The target is a phage protein from Flavobacteriaceae, possibly a single domain of it.

Target sequence: MADTKHTTFKEITKDQISNWKKTKTGLRQIEVPVDGGEPAKFIICKPTRNLLPSITQYGKDENIEALNRLLVTNCVLGGDMLYMDDDSGDMAVYLAVLAEVGKLMQAKGVISKII

Starting nanobody, numbered sequentially along the chain: QVQLVESGGGLVQTGDSLRLSCAASGREFSRYIMGWFRQAPGKERELVAAISPRLGYTYYADFAKGRFTISRDNAKNMLYLRMSSLKPEDTAVYYCAASRNVRSLFQSEEDYYWGQGTQVTVSS

The predicted pose of the binder on its target:
């Protein structure tokens, strides 16, 4: 309950974003289309390396729910969070947000050469 | 199935505070997104605030931000709306509502369970 200070995107201020930039990296504003409505909007950040042991362990255990919860808790800084609740949220929005967080963990354009 | 009964409405003056309560019957209260709606005479019903069942995420309409606080107690099957700094334009019948999913909250009112409403009247 205490991790949801910013439960609508409209409540996120420029000062809050500035504060996040001081301690978080890879900040992205994302917008997920919702049929028949306004898009769901979020601010996400790059997962930190200290999450890697937990990510690895949950992956080995095939505990996808725990992995997803870890990523949301640590990497979704705020937004239209009603969509993200376990029981009443929206699966498509939830998965889209997690996919965007996942993209932040991956290097792009890796070049690999035999030497 | 859930049945909803609102209470706590009444006549108050501009600037007053009021706490609305909604008692729910049924075992599945903890799985519903809960909301408060209001309807003034001659106007369409509008969403005031909502709260998600497990993680307690909230939503507030623009007119409610900073003045109204939604909360829930899953152990007691209760939903609350604390209204402060009340204005005459807040005069309406306030309805408690329950839905299984967030899309219904913003797009379709037919998927809700509704209470009978409680009247709030704010005089100048």
């Amino acid at each position: 309950m205490a991790d949801t200070k910013h439960t609508t995107f409209k409540e996120i201020t420029k000062d809050q974003i500035s504060n996040w930039k001081k301690t978080k990296t890879g900040l992205r504003q994302i917008e997920v289309p919702v049929d028949g409505g306004e898009p769901a909007k979020f601010i996400i950040c790059k997962p930190t390396r200290n999450l890697l042991p937990s990510i690895t362990q949950y992956g080995k255990d095939e505990n996808i729910e725990a992995l997803n919860r870890l990523l949301v808790t640590n990497c979704v800084l705020g937004g239209d969070m009603l969509y993200m609740d376990d029981d009443s949220g929206d699966m498509a929005v939830y998965l889209a947000v997690l996919a965007e967080v996942g993209k932040l963990m991956q290097a792009k354009g890796v070049i690999s050469k035999i030497i | 199935q859930v049945q909803l009964v609102e209470s706590g409405g009444g006549l108050v003056q501009t600037g007053d505070s009021l706490r609305l309560s909604c008692a729910a019957s049924g075992r599945e209260f903890s799985r519903y997104i809960m909301g408060w709606f209001r309807q003034a005479p001659g106007k369409e019903r509008e969403l005031v605030a909502a709260i998600s069942p497990r993680l307690g995420y909230t939503y507030y309409a623009d007119f409610a931000k900073g003045r109204f606080t939604i909360s829930r107690d899953n152990a007691k099957n209760m939903l609350y709306l604390r209204m402060s700094s009340l204005k005459p334009e807040d005069t309406a019948v306030y309805y408690c509502a329950a839905s299984r999913n967030v899309r219904s909250l913003f797009q379709s009112e037919e998927d809700y369970y509704w209470g009978q409403g409680t009247q709030v009247t704010v005089s100048s």

Every structure and binding effect described here is computed, not measured.

## Mutant 1: CDR2

What do S52Q, G56V and T58N do to the starting nanobody, our first template?

Prediction: The modelled interaction gets much weaker. In the template, Ser52 hydrogen-bonds to target Asp85, while Gly56 and Thr58 only graze the target. The mutant cannot be placed reliably, perhaps because larger side chains crowd the loop.

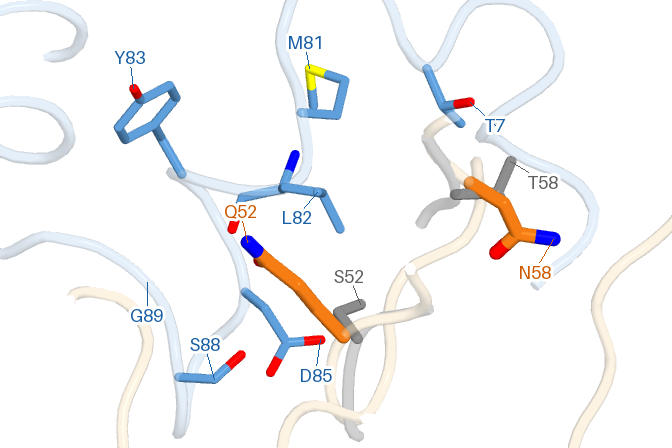
S52Q and T58N laid onto the template's pose near target Thr7, Leu82 and Asp85, with old side chains gray, new ones orange and target residues blue. Here and below, any dashes link polar atoms that lie close in one sampled model; the description keeps to bonds found in a majority of the models.

## Mutant 2: CDR1 and CDR2

How does the template fare with S30D, I33G and G56N?

Prediction: It is predicted to bind far worse, with no dependable pose. I33G removes a side chain that rests against target Leu82 and Ser88, and S30D puts a negative charge near target Asp87. Either could hurt, as could replacing the flexible Gly56.

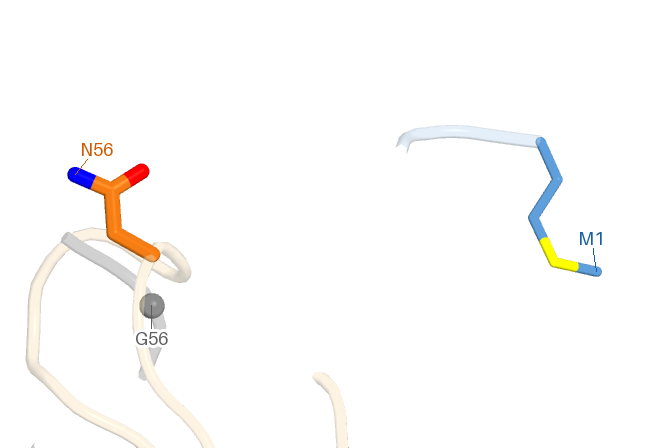
G56N, with target Met1.

## Mutant 3: Positions 52 and 55

What happens with S52T and L55N in CDR2?

Prediction: The pair is predicted to improve binding, and becomes the template. Thr52 keeps the hydrogen bond to target Asp85 and also reaches Leu82, plausibly through its extra methyl group. Asn55 retains leucine's backbone bond to Asp85 and adds a bond to the target's Asp86 backbone, suggesting that an amide suits this polar loop. Binder Arg54 shifts its salt bridge from Asp86 to Asp87.

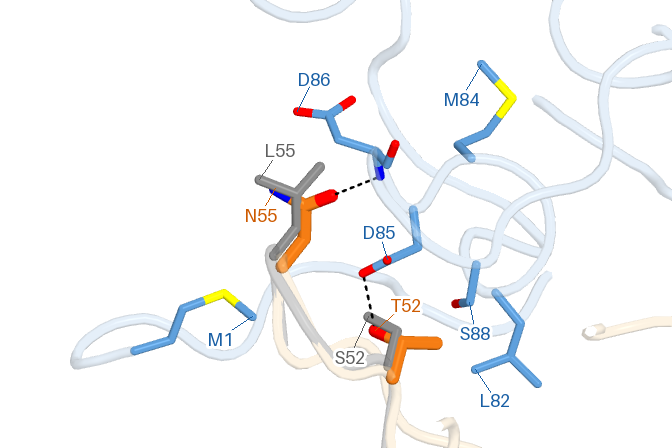
L55N and S52T, with target Leu82, Asp85 and Asp86.

## Mutant 4: Positions 52 and 56

What is the effect of T52I and G56P?

Prediction: Predicted affinity is far lower, and the pose is uncertain. Isoleucine is branched like threonine but has no hydroxyl to offer target Asp85. Proline also restricts the backbone where glycine leaves it free.

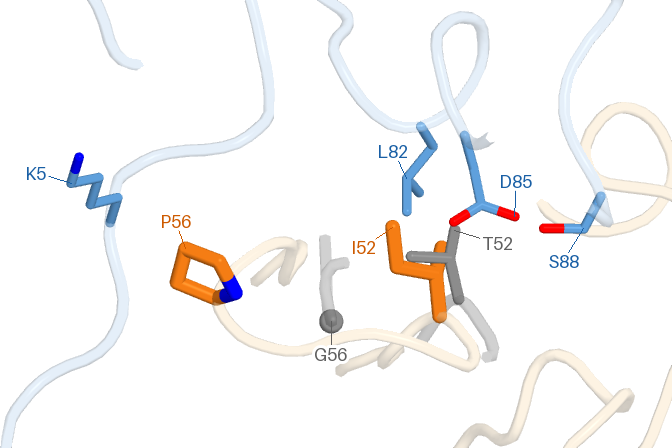
T52I and G56P, with target Lys5, Leu82 and Asp85.

## Mutant 5: Two serines

Where do N55S and T58S take the design?

Prediction: They are predicted to impair binding severely, leaving no trustworthy pose. Serine may be too short to reproduce Asn55's bond to the target's Asp86 backbone. Thr58 hardly meets the target, so its contacts explain little.

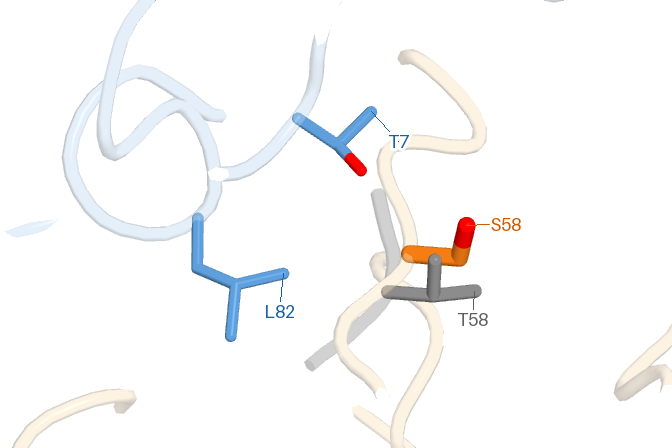
T58S, with target Thr7 and Leu82.

## Mutant 6: CDR1 and CDR3

What comes of S30Y and R103Q?

Prediction: Predicted affinity is about the same, and the template stays. Tyr30 finds no lasting contact. Gln103 gives up arginine's salt bridge with target Asp90 and lies against Val34 instead, so that bridge seems dispensable.

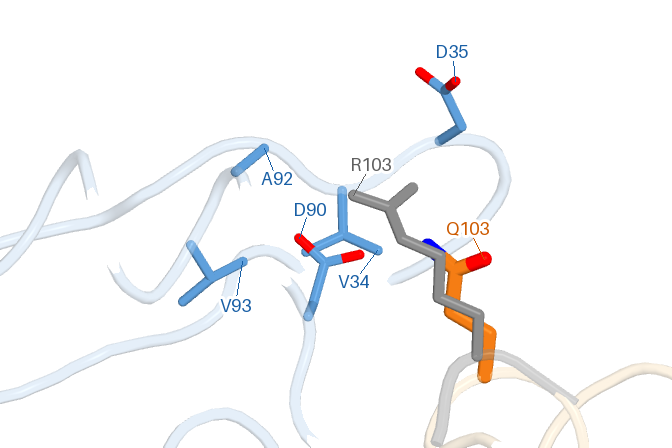
R103Q, with target Val34, Asp35 and Asp90.

## Mutant 7: All three loops

How do I33L, G56S, R100P and N101Y act together?

Prediction: The modelled interaction becomes much weaker. Leu33 only brushes target Ser88, where isoleucine sits snugly, and the other three positions remain marginal. Such small contact changes hardly explain the result; losing glycine or adding proline may alter loop shape.

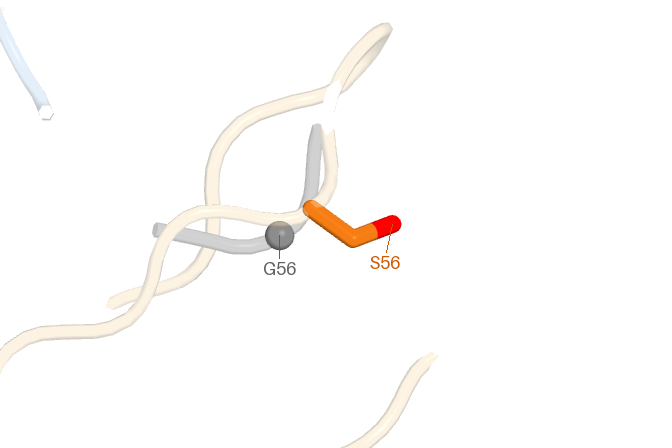
G56S, with no target residue close enough to draw.

## Mutant 8: Related side chains

What follows from R54K, Y57F, Y59F and R103H?

Prediction: This mutant is predicted to bind far worse and has no reliable pose. The template's arginines pair with target Asp87 and Asp90, Tyr57 covers target Met81, Leu82, Met84 and Asp85, and Tyr59 meets Thr8 and Leu82. Both tyrosines lose their hydroxyls and both arginines are replaced, so no single cause stands out.

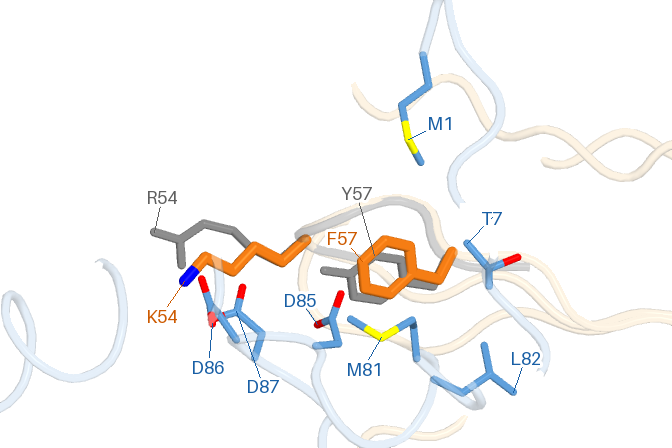
Y57F and R54K laid onto the template's pose, with target Met81, Leu82 and Asp85 to Asp87.

## Mutant 9: CDR2 and CDR3

What do R54S, Y59M and F106Y change?

Prediction: The modelled interaction gets stronger, and all three are carried forward. Phe106 only leans on target Leu82, whereas Tyr106 also contacts Asp80 and Tyr83 and hydrogen-bonds to the target backbone at Thr7, Met81 and Leu82. Its hydroxyl is a plausible source of the gain, though it is not tested alone.

Ser54 loses the salt bridge to target Asp87 but keeps the backbone bond to Asp85. Met59 stays on target Leu82 and lets go of Thr8.

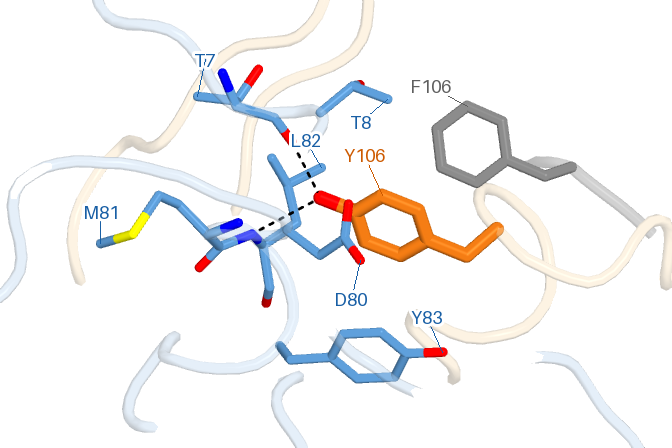
F106Y, with the old binder laid onto the new pose beside target Thr7, Met81, Leu82 and Tyr83.

## Mutant 10: Along CDR2

How does the design respond to T52Q, S54V and Y57H?

Prediction: Predicted affinity falls sharply, and no pose is convincing. Glutamine may be too long for Thr52's place against target Leu82 and Asp85. Val54 puts a nonpolar group beside target Asp86 and Asp87, and His57 offers a smaller ring to the target's methionines.

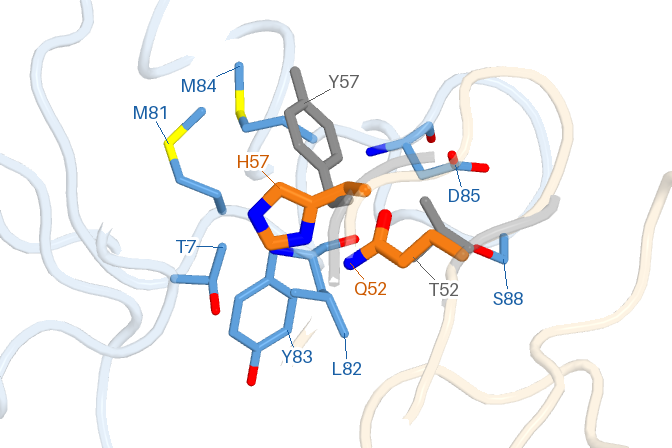
Y57H and T52Q laid onto the template's pose, with target Met81, Leu82, Met84 and Asp85.

## Mutant 11: Two loops

What about P53G, N55L, M59Y and Y106K?

Prediction: The combination is predicted to impair binding. Lys106 holds no steady contact, forfeiting everything tyrosine does around target Leu82. Leu55 loses asparagine's hydrogen bonds to target Asp86, and Tyr59 touches target Thr8 in place of Leu82. New backbone bonds, from Gly53 to target Ser88 and from Leu55 to target Lys5, apparently do not compensate.

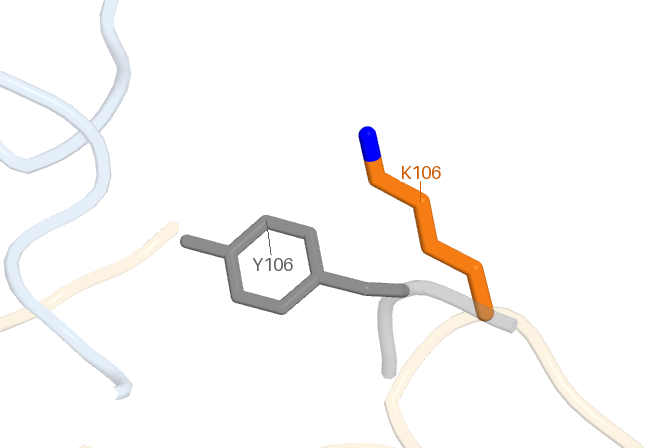
Y106K, with the old binder laid onto the new pose and no target residue within drawing range.

## Mutant 12: Across the loops

What is the result of I33V, P53G, T58Y and N101R?

Prediction: This version is predicted to bind better and takes over as the template. The mutated positions explain little. Val33 still meets target Ser88, Tyr58 keeps the backbone bond to target Thr7, Arg101 only skims Ser88, and Gly53 loses most of proline's contact.

The gain may be indirect. Binder Arg31 now reaches target Asp87, and binder Val102 settles against Ser88, regaining a backbone-to-backbone hydrogen bond there.

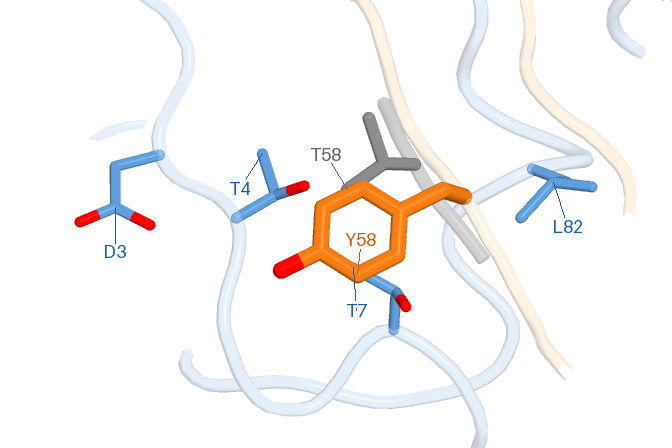
T58Y, with target Asp3, Thr4, Thr7 and Leu82.

## Mutant 13: Positions 107 and 108

What do Q107L and S108Q do in CDR3?

Prediction: The modelled interaction gets weaker. Gln107 hydrogen-bonds to the backbone of target Asp35 and lies against Gly37, while leucine, lacking an amide, makes no stable contact. Position 108 stays clear of the target either way, making Q107L the likelier cause.

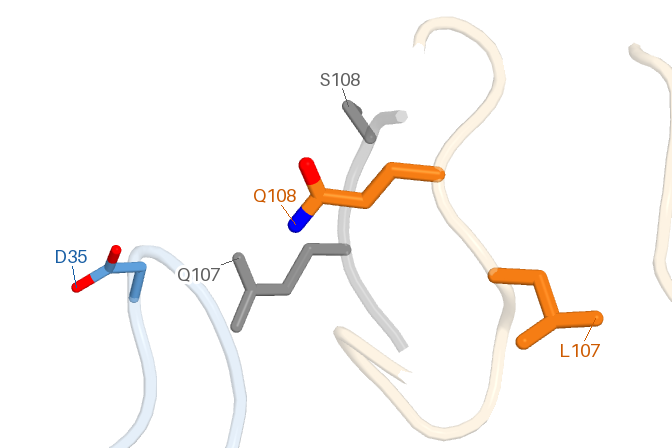
Q107L and S108Q, with the old binder laid onto the new pose near target Asp35.

## Mutant 14: Three arginines

How do T52R, S54R and N55R affect the complex?

Prediction: Predicted affinity is much lower, with no credible pose. Positive charge might seem a match for target Asp85 to Asp87, but the template binds them through short polar side chains and its backbone. Earlier templates accommodate Arg54, so crowding at 52 or 55 is more suspect.

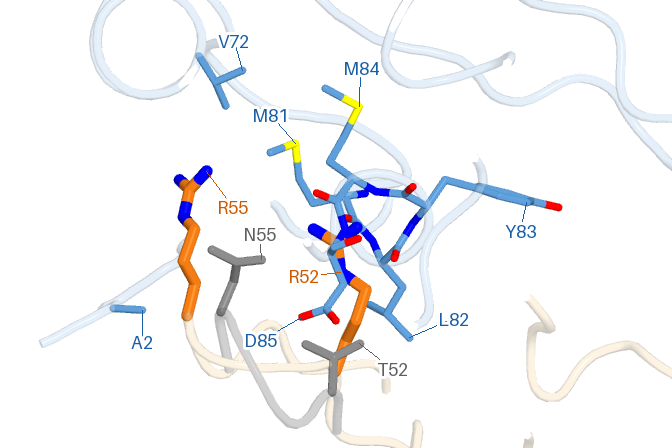
N55R and T52R laid onto the template's pose, with target Leu82, Met84 and Asp85.

## Mutant 15: Positions 57 and 102

What happens when Y57R is paired with V102P?

Prediction: The mutant is predicted to bind far worse, and its placement is unresolved. Arg57 replaces a ring resting on target Met81, Leu82 and Met84 with a charged chain. Proline has no backbone NH, which may break Val102's backbone pairing with target Ser88.

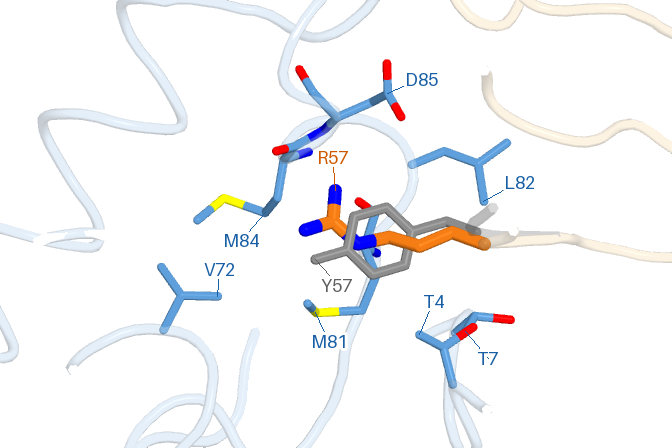
Y57R laid onto the template's pose, with target Thr4, Met81, Leu82 and Met84.

## Mutant 16: Positions 31 and 102

What is the effect of R31N and V102D?

Prediction: They are predicted to impair binding greatly. Asn31 cannot keep arginine's salt bridge with target Asp87. Asp102 loses valine's contact with target Leu82 and Tyr83 and its backbone bond to Ser88, probably because a carboxylate suits neither that nonpolar patch nor the acidic loop beside it.

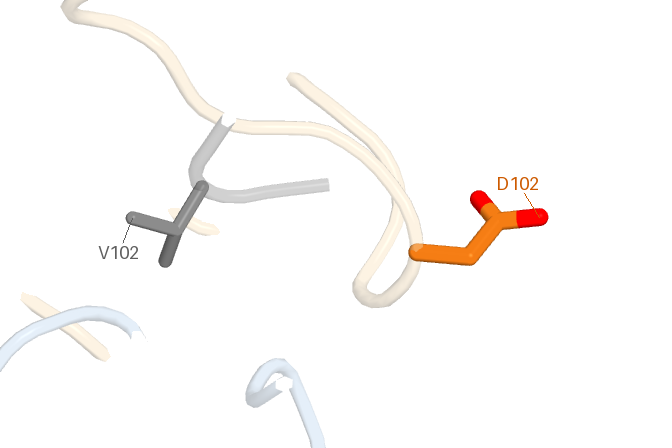
V102D, with the old binder laid onto the new pose and no target residue near enough to show.

## Mutant 17: Positions 55, 58 and 59

How does the template take N55D, Y58T and M59Y?

Prediction: The modelled interaction gets far weaker. Most contacts survive: Thr58 still bonds to target Thr7, and Tyr59 touches target Leu82. Asp55 keeps asparagine's hydrogen bonds but brings a negative charge close to target Asp85, so repulsion is a likely contributor.

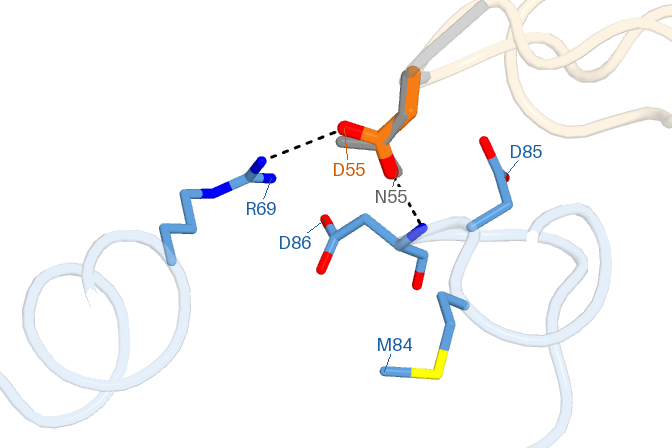
N55D, with target Arg69, Met84, Asp85 and Asp86.

## Mutant 18: Two charges

What comes of Y57E and Y58K?

Prediction: Predicted affinity drops steeply, and the model finds no dependable pose. Glu57 removes the ring from the target's methionines and would bring another acid near target Asp85. Tyr58 bonds to target Thr7 through its backbone, which lysine could in principle also do.

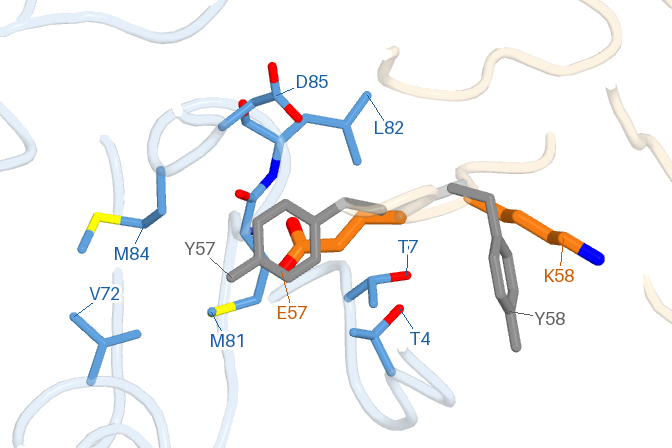
Y57E and Y58K laid onto the template's pose, with target Thr7, Met81, Met84 and Asp85.

## Mutant 19: Four positions

Where do N55G, Y58T, M59Y and Q107L lead?

Prediction: This mutant is predicted to bind much worse. Gly55 loses the bonds to target Asp85 and Asp86, and Leu107 loses the one to Asp35. Thr58 keeps its backbone bond, while Tyr59 moves from target Leu82 to Thr8 and Glu11. Binder Arg31's salt bridge also disappears, so the damage looks spread across several sites.

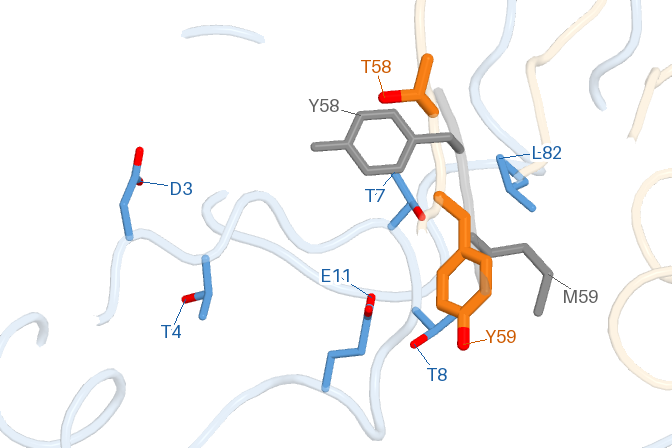
M59Y and Y58T, with target Thr7, Thr8, Glu11 and Leu82.

## What this target wants

The best design is mutant 12, which combines I33V, S52T, P53G, R54S, L55N, T58Y, Y59M, N101R and F106Y. It has a confidently modelled interface and is predicted to bind far better than the starting nanobody.

Final sequence: QVQLVESGGGLVQTGDSLRLSCAASGREFSRYVMGWFRQAPGKERELVAAITGSNGYYMYADFAKGRFTISRDNAKNMLYLRMSSLKPEDTAVYYCAASRRVRSLYQSEEDYYWGQGTQVTVSS

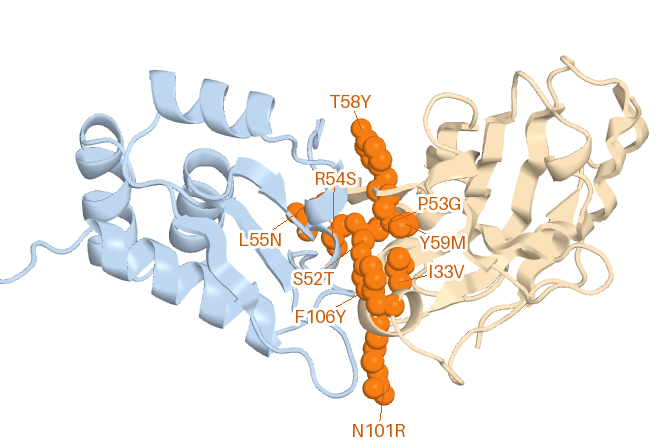
The final complex, with the target pale blue, the binder pale orange and side chains that differ from the start as orange spheres.

Because mutations come in groups, the preferences at single positions are inferences. Against the target's acidic loop, Asp85 to Asp87, the predictions favor compact, neutral hydrogen-bonding residues: Thr52, Ser54 and Asn55, with Arg31 supplying a salt bridge to Asp87. Over the target's largely nonpolar Met81 to Met84, they favor aromatic or hydrophobic side chains: Tyr57, Met59, Val102 and Tyr106. Val102 also pairs with the backbone of target Ser88, and Gln107's amide suits the backbone of target Asp35.

The predictions argue against side chains larger than threonine at binder position 52, acids at 55 or 102, and leucine at 107. They also favor leaving Gly56 and Tyr57 alone, since every mutant that replaces either is predicted to bind far worse.